User: The target is an ArsR/SmtB family transcription factor from Candidatus Mycobacterium methanotrophicum.

Target sequence: MVFGALANPTRRDILDMLLGGERTVVALAERFDMARANVSEHLKVLRDCGLVAEDKHGRFRYYRVNLGPLQEISAWLTPHERYWRGRLTALGEVLDNISEQKETPS

Starting minibinder: SPPSEKELAGVLLLIYILASAVNKYIKENGGDPEKLRKAYAALKELSREFLVERGFPEEVVDQVIAILDDMEEERLAQ

Predicted complex (target, then binder):
Amino acid sequence: MVFGALANPTRRDILDMLLGGERTVVALAERFDMARANVSEHLKVLRDCGLVAEDKHGRFRYYRVNLGPLQEISAWLTPHERYWRGRLTALGEVLDNISEQKETPS
Amino acid sequence: SPPSEKELAGVLLLIYILASAVNKYIKENGGDPEKLRKAYAALKELSREFLVERGFPEEVVDQVIAILDDMEEERLAQ
């Protein structure tokens, strides 16, 4: 299921690429130096578990991150928005402190 | 009610997006292994709290943390 789909590092790399924008199979195969058939198999696994969607634009098929599952969790995040915003802000502060922890190195 | 498969996929996608952002941020800021470990520790803590609060069973939480562990180790090897 979805855990099996994300346990594979190649599929995670493909998903990471798609987070940056939609891609064709040709573009993905070139980027990862993989046969198109292998990329298509990975995309099928990601599509079957709901993480990736396919769109057709003319004669080309583009793959993108599927936003539907995010909309599902948005429905239960909204009643507790202040709570979750606070937790995400705390993560952002950790990331900022990593780069700015020594604001006075003198 | 218990979380659905679509909700699980949504949470995993969200957590993965956050991990991708952490990876990019650390890479752009020198790729320091100690900073990477601290960032992943914070992400794992956030992820655990997020999953527990929604009501995911401990088994699912452990699987998500294992994926984050794998991602962290992959980045540390780079």

Reply: Every structure and every change in binding described here is a computed prediction, not a measurement.

User: The first trial is E53D in the binder's second helix, where E53 rests against the target's W84. Say what it does to the interaction.

Reply: Nothing notable; the predicted interaction holds. D53 still reaches W84, so the extra length of glutamate seems unnecessary. The starting design remains the current lead.

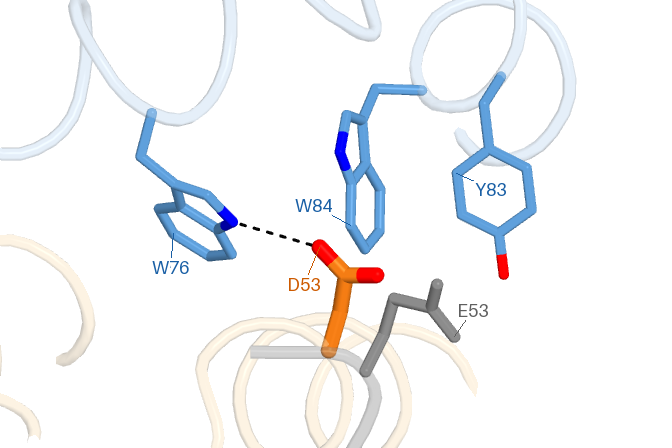
E53D is shown with the target's W76, Y83 and W84, with the old side chain gray, the new one orange and target residues blue. Dashes in these pictures mark polar contacts in a single prediction; a bond that most other predictions lack is treated as absent in the text.

User: The binder's V60, in the third helix, touches the target's F3. Would V60D strengthen the grip?

Reply: Yes, it strengthens predicted binding and becomes the current lead. D60 touches the same F3, so the contacts don't explain the gain.

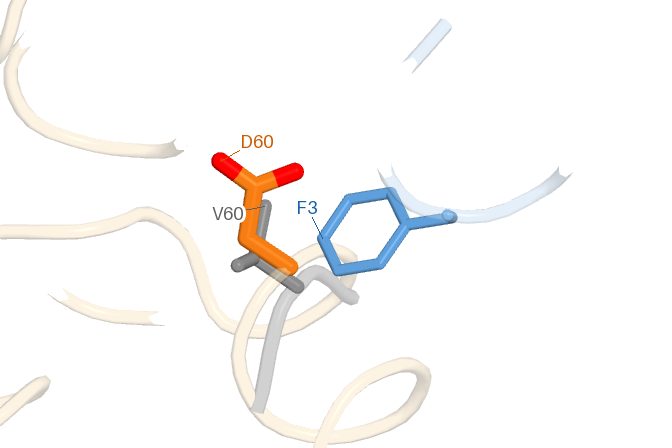
V60D is shown beside the target's F3.

User: The binder's I17, D60 and M71 lie against the target's L19, F3 and R12, respectively. What's the binding outcome of I17R, D60L and M71Y together?

Reply: A large predicted reduction, with no reliable pose for the complex. Placing a charge against the hydrophobic L19 may be costly, but the trial also removes the favorable aspartate and adds a bulky ring, so no single cause stands out.

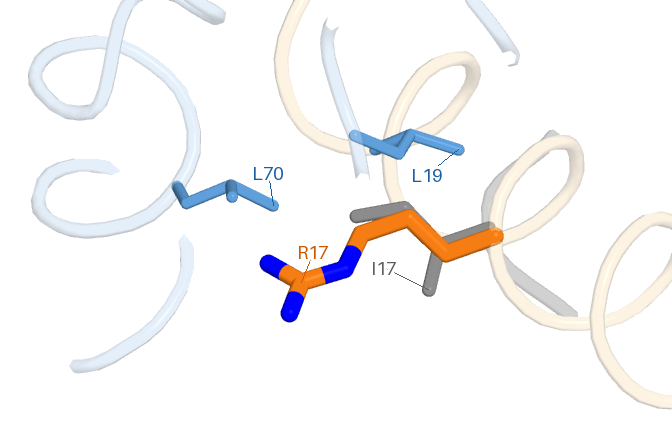
I17R is shown with the target's L19 and L70.

User: The binder's E7 hydrogen-bonds to the target's W76 and touches E72 and I73. Its A42 grazes the target's L91 and V94, and its F50 sits against W76, L77 and W84. Can you tell me how binding shifts, if at all, with E7N, A42I and F50V?

Reply: It shifts downward in the prediction, and the binder's placement becomes uncertain. Asparagine may be too short to reach W76, and valine would cover less of the aromatic patch than phenylalanine, though neither is tested alone.

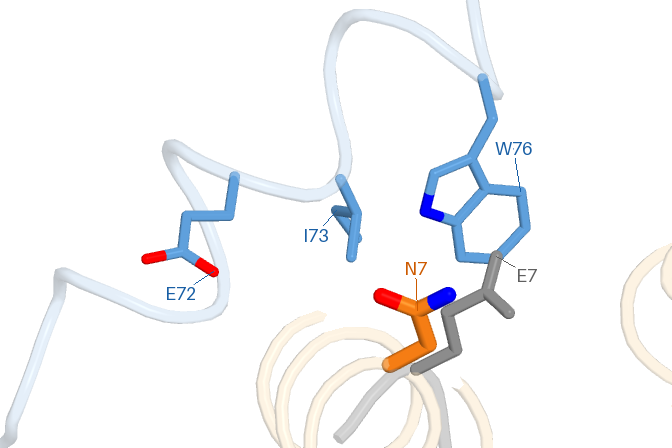
E7N is shown with the target's E72, I73 and W76.

User: In the first helix, the binder's Y16 touches the target's R12, L15, D16 and L19, hydrogen-bonding to D16 and the R12 backbone. Its E45 only brushes the target's R87. Explain how Y16M with E45D changes binding.

Reply: The pair greatly boosts predicted binding and becomes the current lead. M16 gives up the hydrogen bonds and settles against the target's L6 and L15, while D45 has no lasting contact. A flexible, nonpolar side chain may suit those leucines better than a rigid ring, although the two substitutions aren't separated.

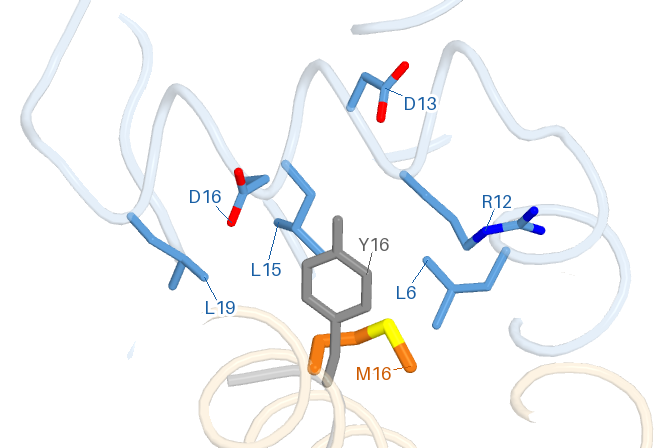
Y16M is shown with the target's L6, R12, D13, L15, D16 and L19.

User: The binder's L12 nestles against the target's V2, F3 and L6, and its L43 grazes L91. Does L12F with L43P reduce affinity?

Reply: Yes, predicted affinity falls sharply, and no dependable pose emerges. Proline tends to break helices and would sit inside the second one, while phenylalanine could crowd the leucine's site. Either could be responsible.

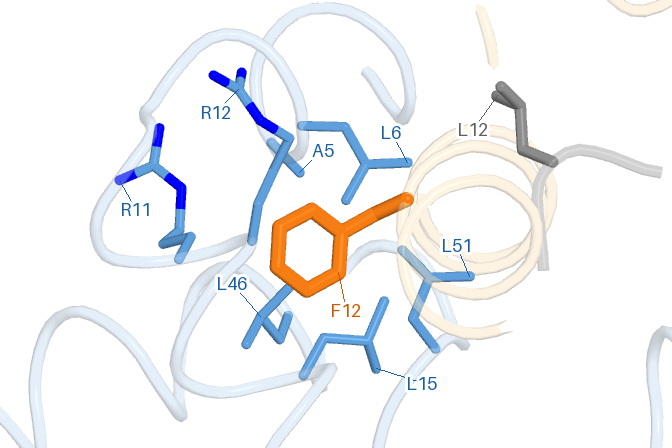
L12F, laid onto the earlier design's pose, is shown with the target's A5, L6, R11, R12, L15, L46 and L51.

User: The binder's I17 touches the target's L19, and its Q63 touches F3. Its K35 lies against the target's I98 and K102 and hydrogen-bonds to the I98 backbone. Say what I17L, K35M and Q63W do to the interaction.

Reply: They loosen the predicted interaction. L17 and W63 keep the same partners, while M35 touches the target's I98 and S99 but cannot make lysine's hydrogen bond. That loss may contribute, and extra packing by the binder's L13 and L14 doesn't rescue the combination.

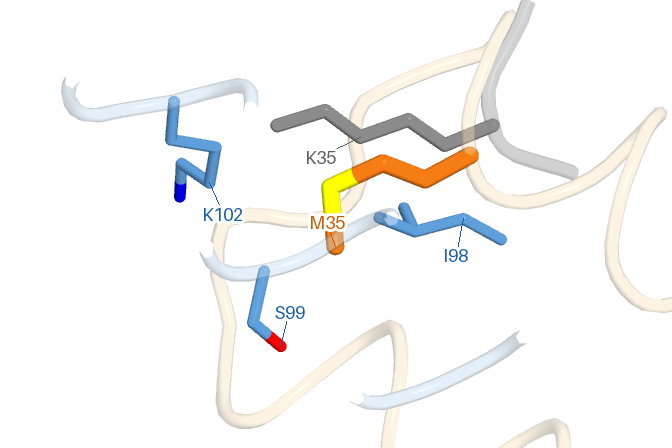
K35M is shown with the target's I98, S99 and K102.

User: The binder's A39, in the second helix, lightly touches the target's L91, L95 and I98. Would A39D strengthen the grip?

Reply: No, it greatly weakens the predicted grip. D39 finds no stable partner and the pose shifts. The binder's E7 loses its hydrogen bond to the target's W76, and its L8 and Y25 lose their packing on V2 and L95. A charge facing that hydrophobic surface is probably hard to accommodate, even where alanine makes little contact.

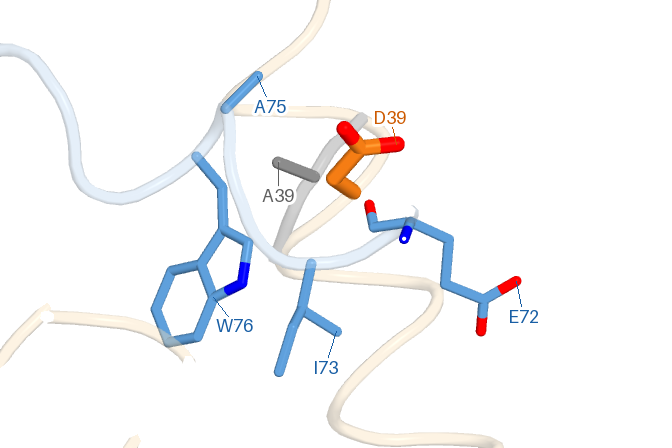
A39D is shown with the target's E72, I73, A75 and W76, with the old binder laid onto the new pose.

User: Near the start of the first helix, the binder's K6 touches the target's E72. What's the binding outcome of K6R?

Reply: No meaningful shift is predicted, so K6 stays. R6 forms a salt bridge with E72 and reaches the target's G68 and P69. Losses elsewhere, including the hydrogen bond from the binder's Y25 to the target's D96, may offset that.

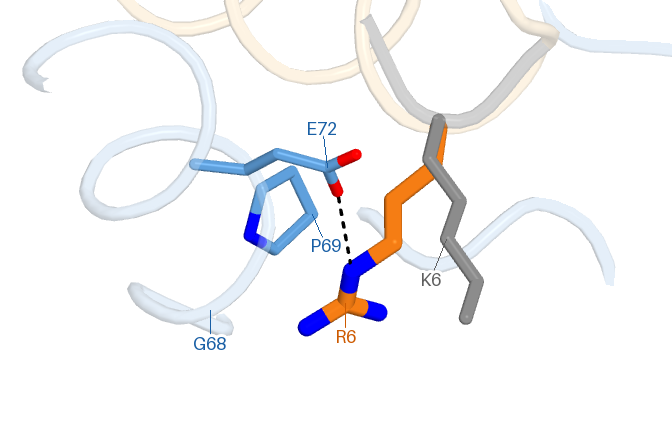
K6R is shown with the target's G68, P69 and E72.

User: The binder's I67, in the third helix, packs against the target's F3 and L6. How does binding shift, if at all, with I67L?

Reply: It doesn't shift appreciably in the model, and I67 stays. L67 keeps L6 and trades F3 for the target's R12. A similarly sized hydrophobic residue appears to serve equally well.

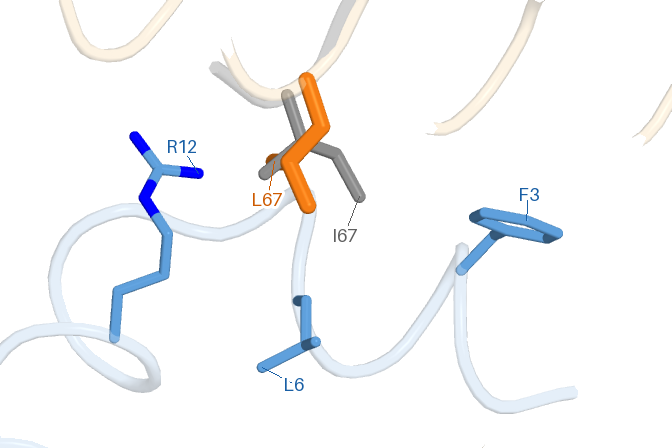
I67L is shown with the target's F3, L6 and R12.

User: The binder's L13 sits among the target's L15, V65 and L70, and its E53 rests on W84. Explain how L13F with E53Q changes binding.

Reply: The pair erodes predicted binding. F13 keeps the leucine's partners and adds the target's L19 and L51, while Q53 leaves W84 and only skims Y83. The ring may be too bulky, or losing W84 may matter. Touching more residues doesn't guarantee a better fit.

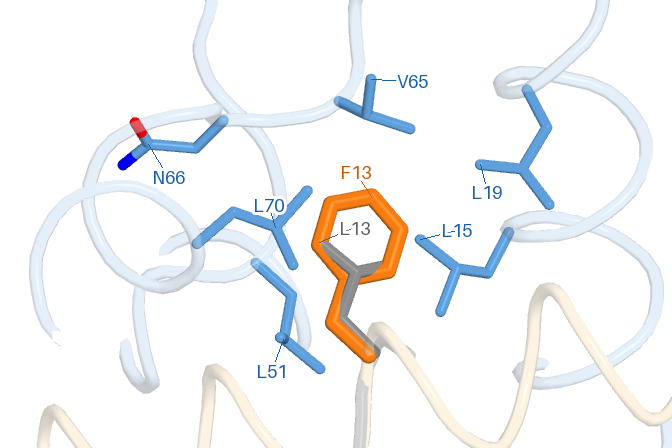
L13F is shown with the target's L15, L19, L51, V65, N66 and L70.

User: The binder's E7 touches the target's I73 and hydrogen-bonds to W76, its L13 meets L15, V65 and L70, and its A42 touches V94. Does combining E7R, L13E and A42V reduce affinity?

Reply: Yes, it reduces predicted affinity steeply. R7 gains a salt bridge with the target's E72 but drops the W76 hydrogen bond, and V42 moves to L91. E13 lies among the target's L51, V65, P69 and L70, and the binder's E49 and E53 stop packing on W84. Putting a charge in a hydrophobic pocket is a plausible cause, though it isn't isolated.

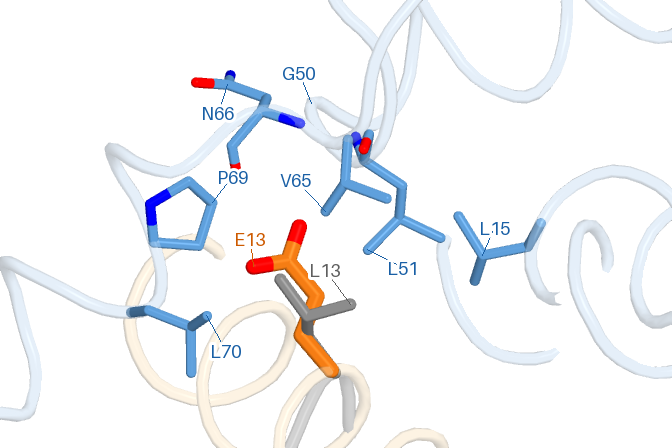
L13E is shown with the target's L15, G50, L51, V65, N66, P69 and L70.

User: The binder's N29 hydrogen-bonds to the target's S99 and, through the backbone, to K102. Its L46 lies against the target's R87. Say what N29K and L46I do to the interaction.

Reply: Nothing notable is predicted, and neither is kept. K29 touches S99 without the hydrogen bonds, while I46 keeps R87 and adds the target's L91. The effects may be small or may cancel.

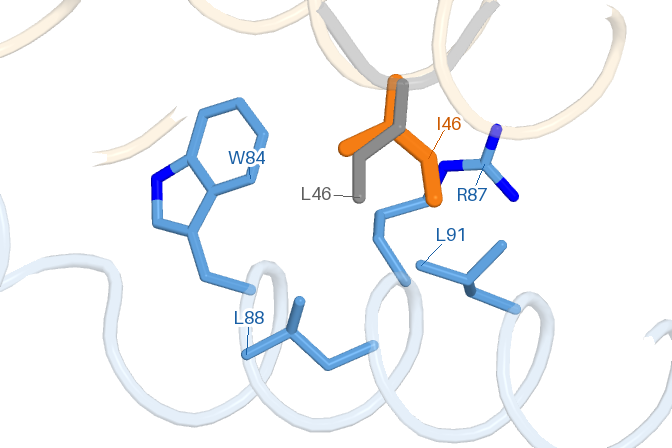
L46I is shown with the target's W84, R87, L88 and L91.

User: Would N29V with A42S strengthen the grip? The binder's N29 has those same hydrogen bonds, and its A42 touches the target's V94.

Reply: No, predicted binding stays roughly where it was, and the current lead stands. V29 rests on the target's S99, and the still small S42 keeps V94. Both trials at position 29 suggest its hydrogen bonds are dispensable.

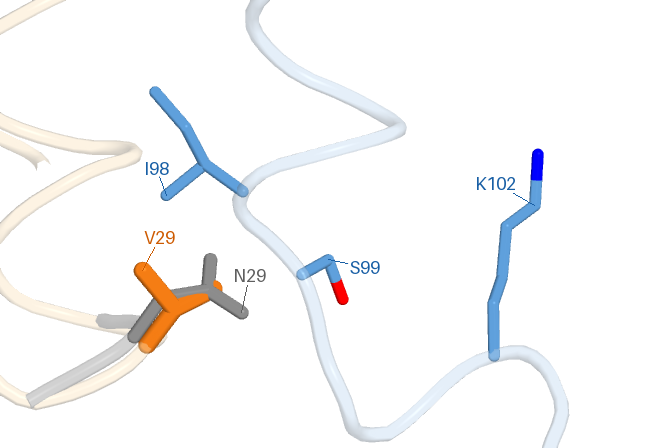
N29V is shown with the target's I98, S99 and K102.

User: Along the first helix, the binder's A9 touches the target's P69, and its S20 hydrogen-bonds to D16. Its Y25 packs on the target's L95 and hydrogen-bonds to that residue's backbone, D96 and S99. What's the binding outcome of A9T, S20R and Y25R?

Reply: A predicted improvement, making this the current lead. T9 adds the target's L51. R20 forms a salt bridge with D16 and touches L19, while R25 forms one with D96 and keeps both the packing and the backbone bond at L95. Arginine probably suits these sites by pairing with an acid while laying its long chain against a leucine, but the credit belongs to the whole set.

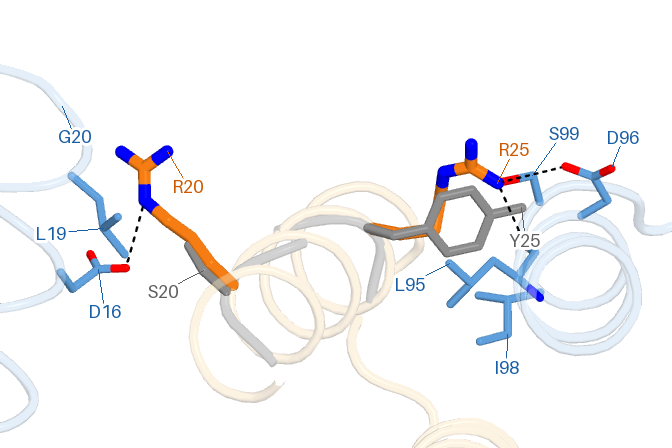
Y25R and S20R are shown with the target's D16, L19, G20, L95, D96, I98 and S99.

User: The binder's G10 skims the target's P69, L70 and I73, and its I67 packs on F3 and L6. Its E49 hydrogen-bonds to the target's Y83, touches W84 and forms a salt bridge with R87. How does binding shift, if at all, with G10V, E49D and I67G?

Reply: It shifts far downward in the prediction, leaving no trustworthy pose. Valine may not fit where glycine does, aspartate may fall short of its partners, and glycine at 67 removes a hydrophobic side chain. Their shares can't be separated.

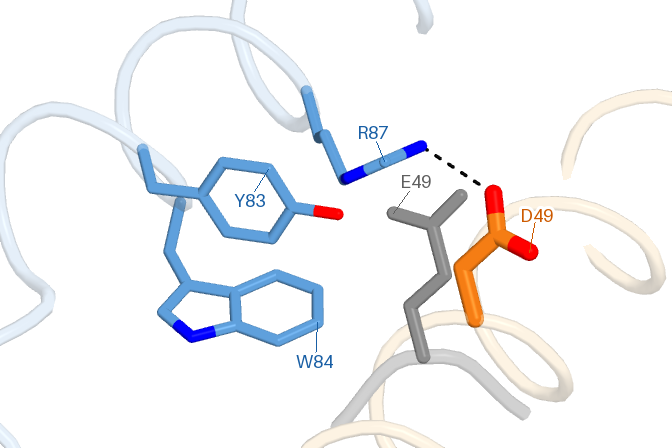
E49D is shown with the target's Y83, W84 and R87.

User: The binder's V64, in the third helix, packs against the target's F3. Explain how V64F changes binding.

Reply: It erodes predicted binding. F64 still touches F3, and the binder's M16 gains the target's L6 and R12, but the distant K35 loses its hydrogen bond to the target's I98 backbone. The larger ring may subtly disturb how the binder sits.

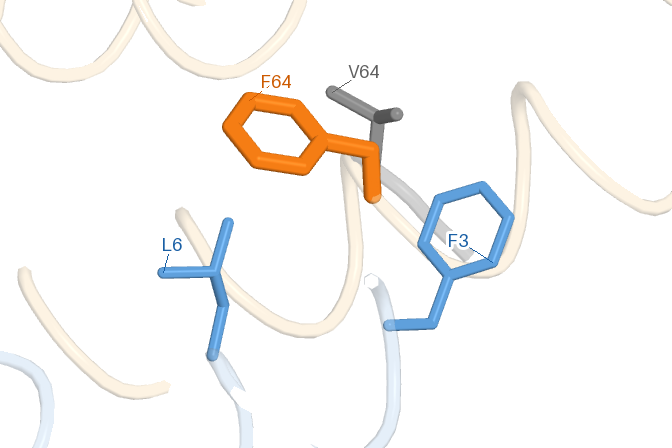
V64F is shown with the target's F3 and L6.

User: Which design is best overall, and what does this target want from a binder?

Reply: The best carries A9T, Y16M, S20R, Y25R, E45D and V60D. It is predicted to bind far better than the start, with a confidently modelled interface.

Final sequence: SPPSEKELTGVLLLIMILARAVNKRIKENGGDPEKLRKAYAALKDLSREFLVERGFPEEDVDQVIAILDDMEEERLAQ

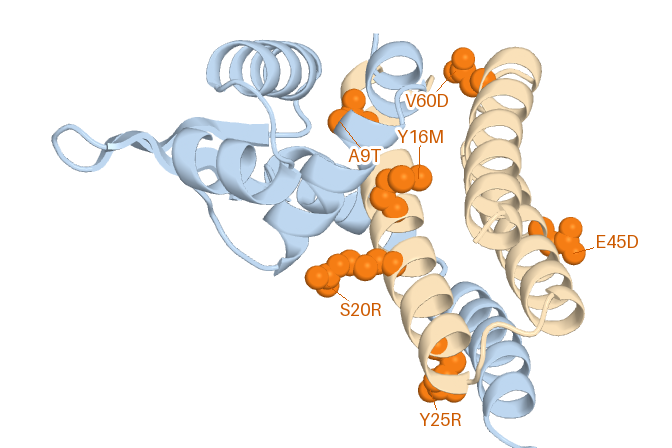
The final complex is shown with the target pale blue, the binder pale orange and side chains that differ from the start as orange spheres.

The predictions favor a largely hydrophobic first helix of moderately sized side chains. The binder's L8 and L12 cover the target's V2 and F3, L13 meets L51 and V65, and M16 and I17 meet L15 and L19. The binder's V64 and isoleucine or leucine at 67 add packing around the target's F3 and L6, with aspartate preferred to valine at 60. The binder's F50 covers the target's L77 and W84.

Around this packing, the favored design has long polar side chains. The binder's R20 and R25 pair with the target's D16 and D96, its E49 and E74 with R87 and R12, and its E7 and K35 hydrogen-bond to W76 and the I98 backbone. Binder positions 6, 29, 46 and 53 tolerate the modest changes seen in the neutral trials.

The predictions most clearly disfavor aspartate at binder position 39 and phenylalanine at 64. Less certainly, since these come in combinations, they argue against charges at 13 or 17, rings at 12 or 13, proline within a helix, and trimming side chains that reach the target at 7, 49, 50 or 67.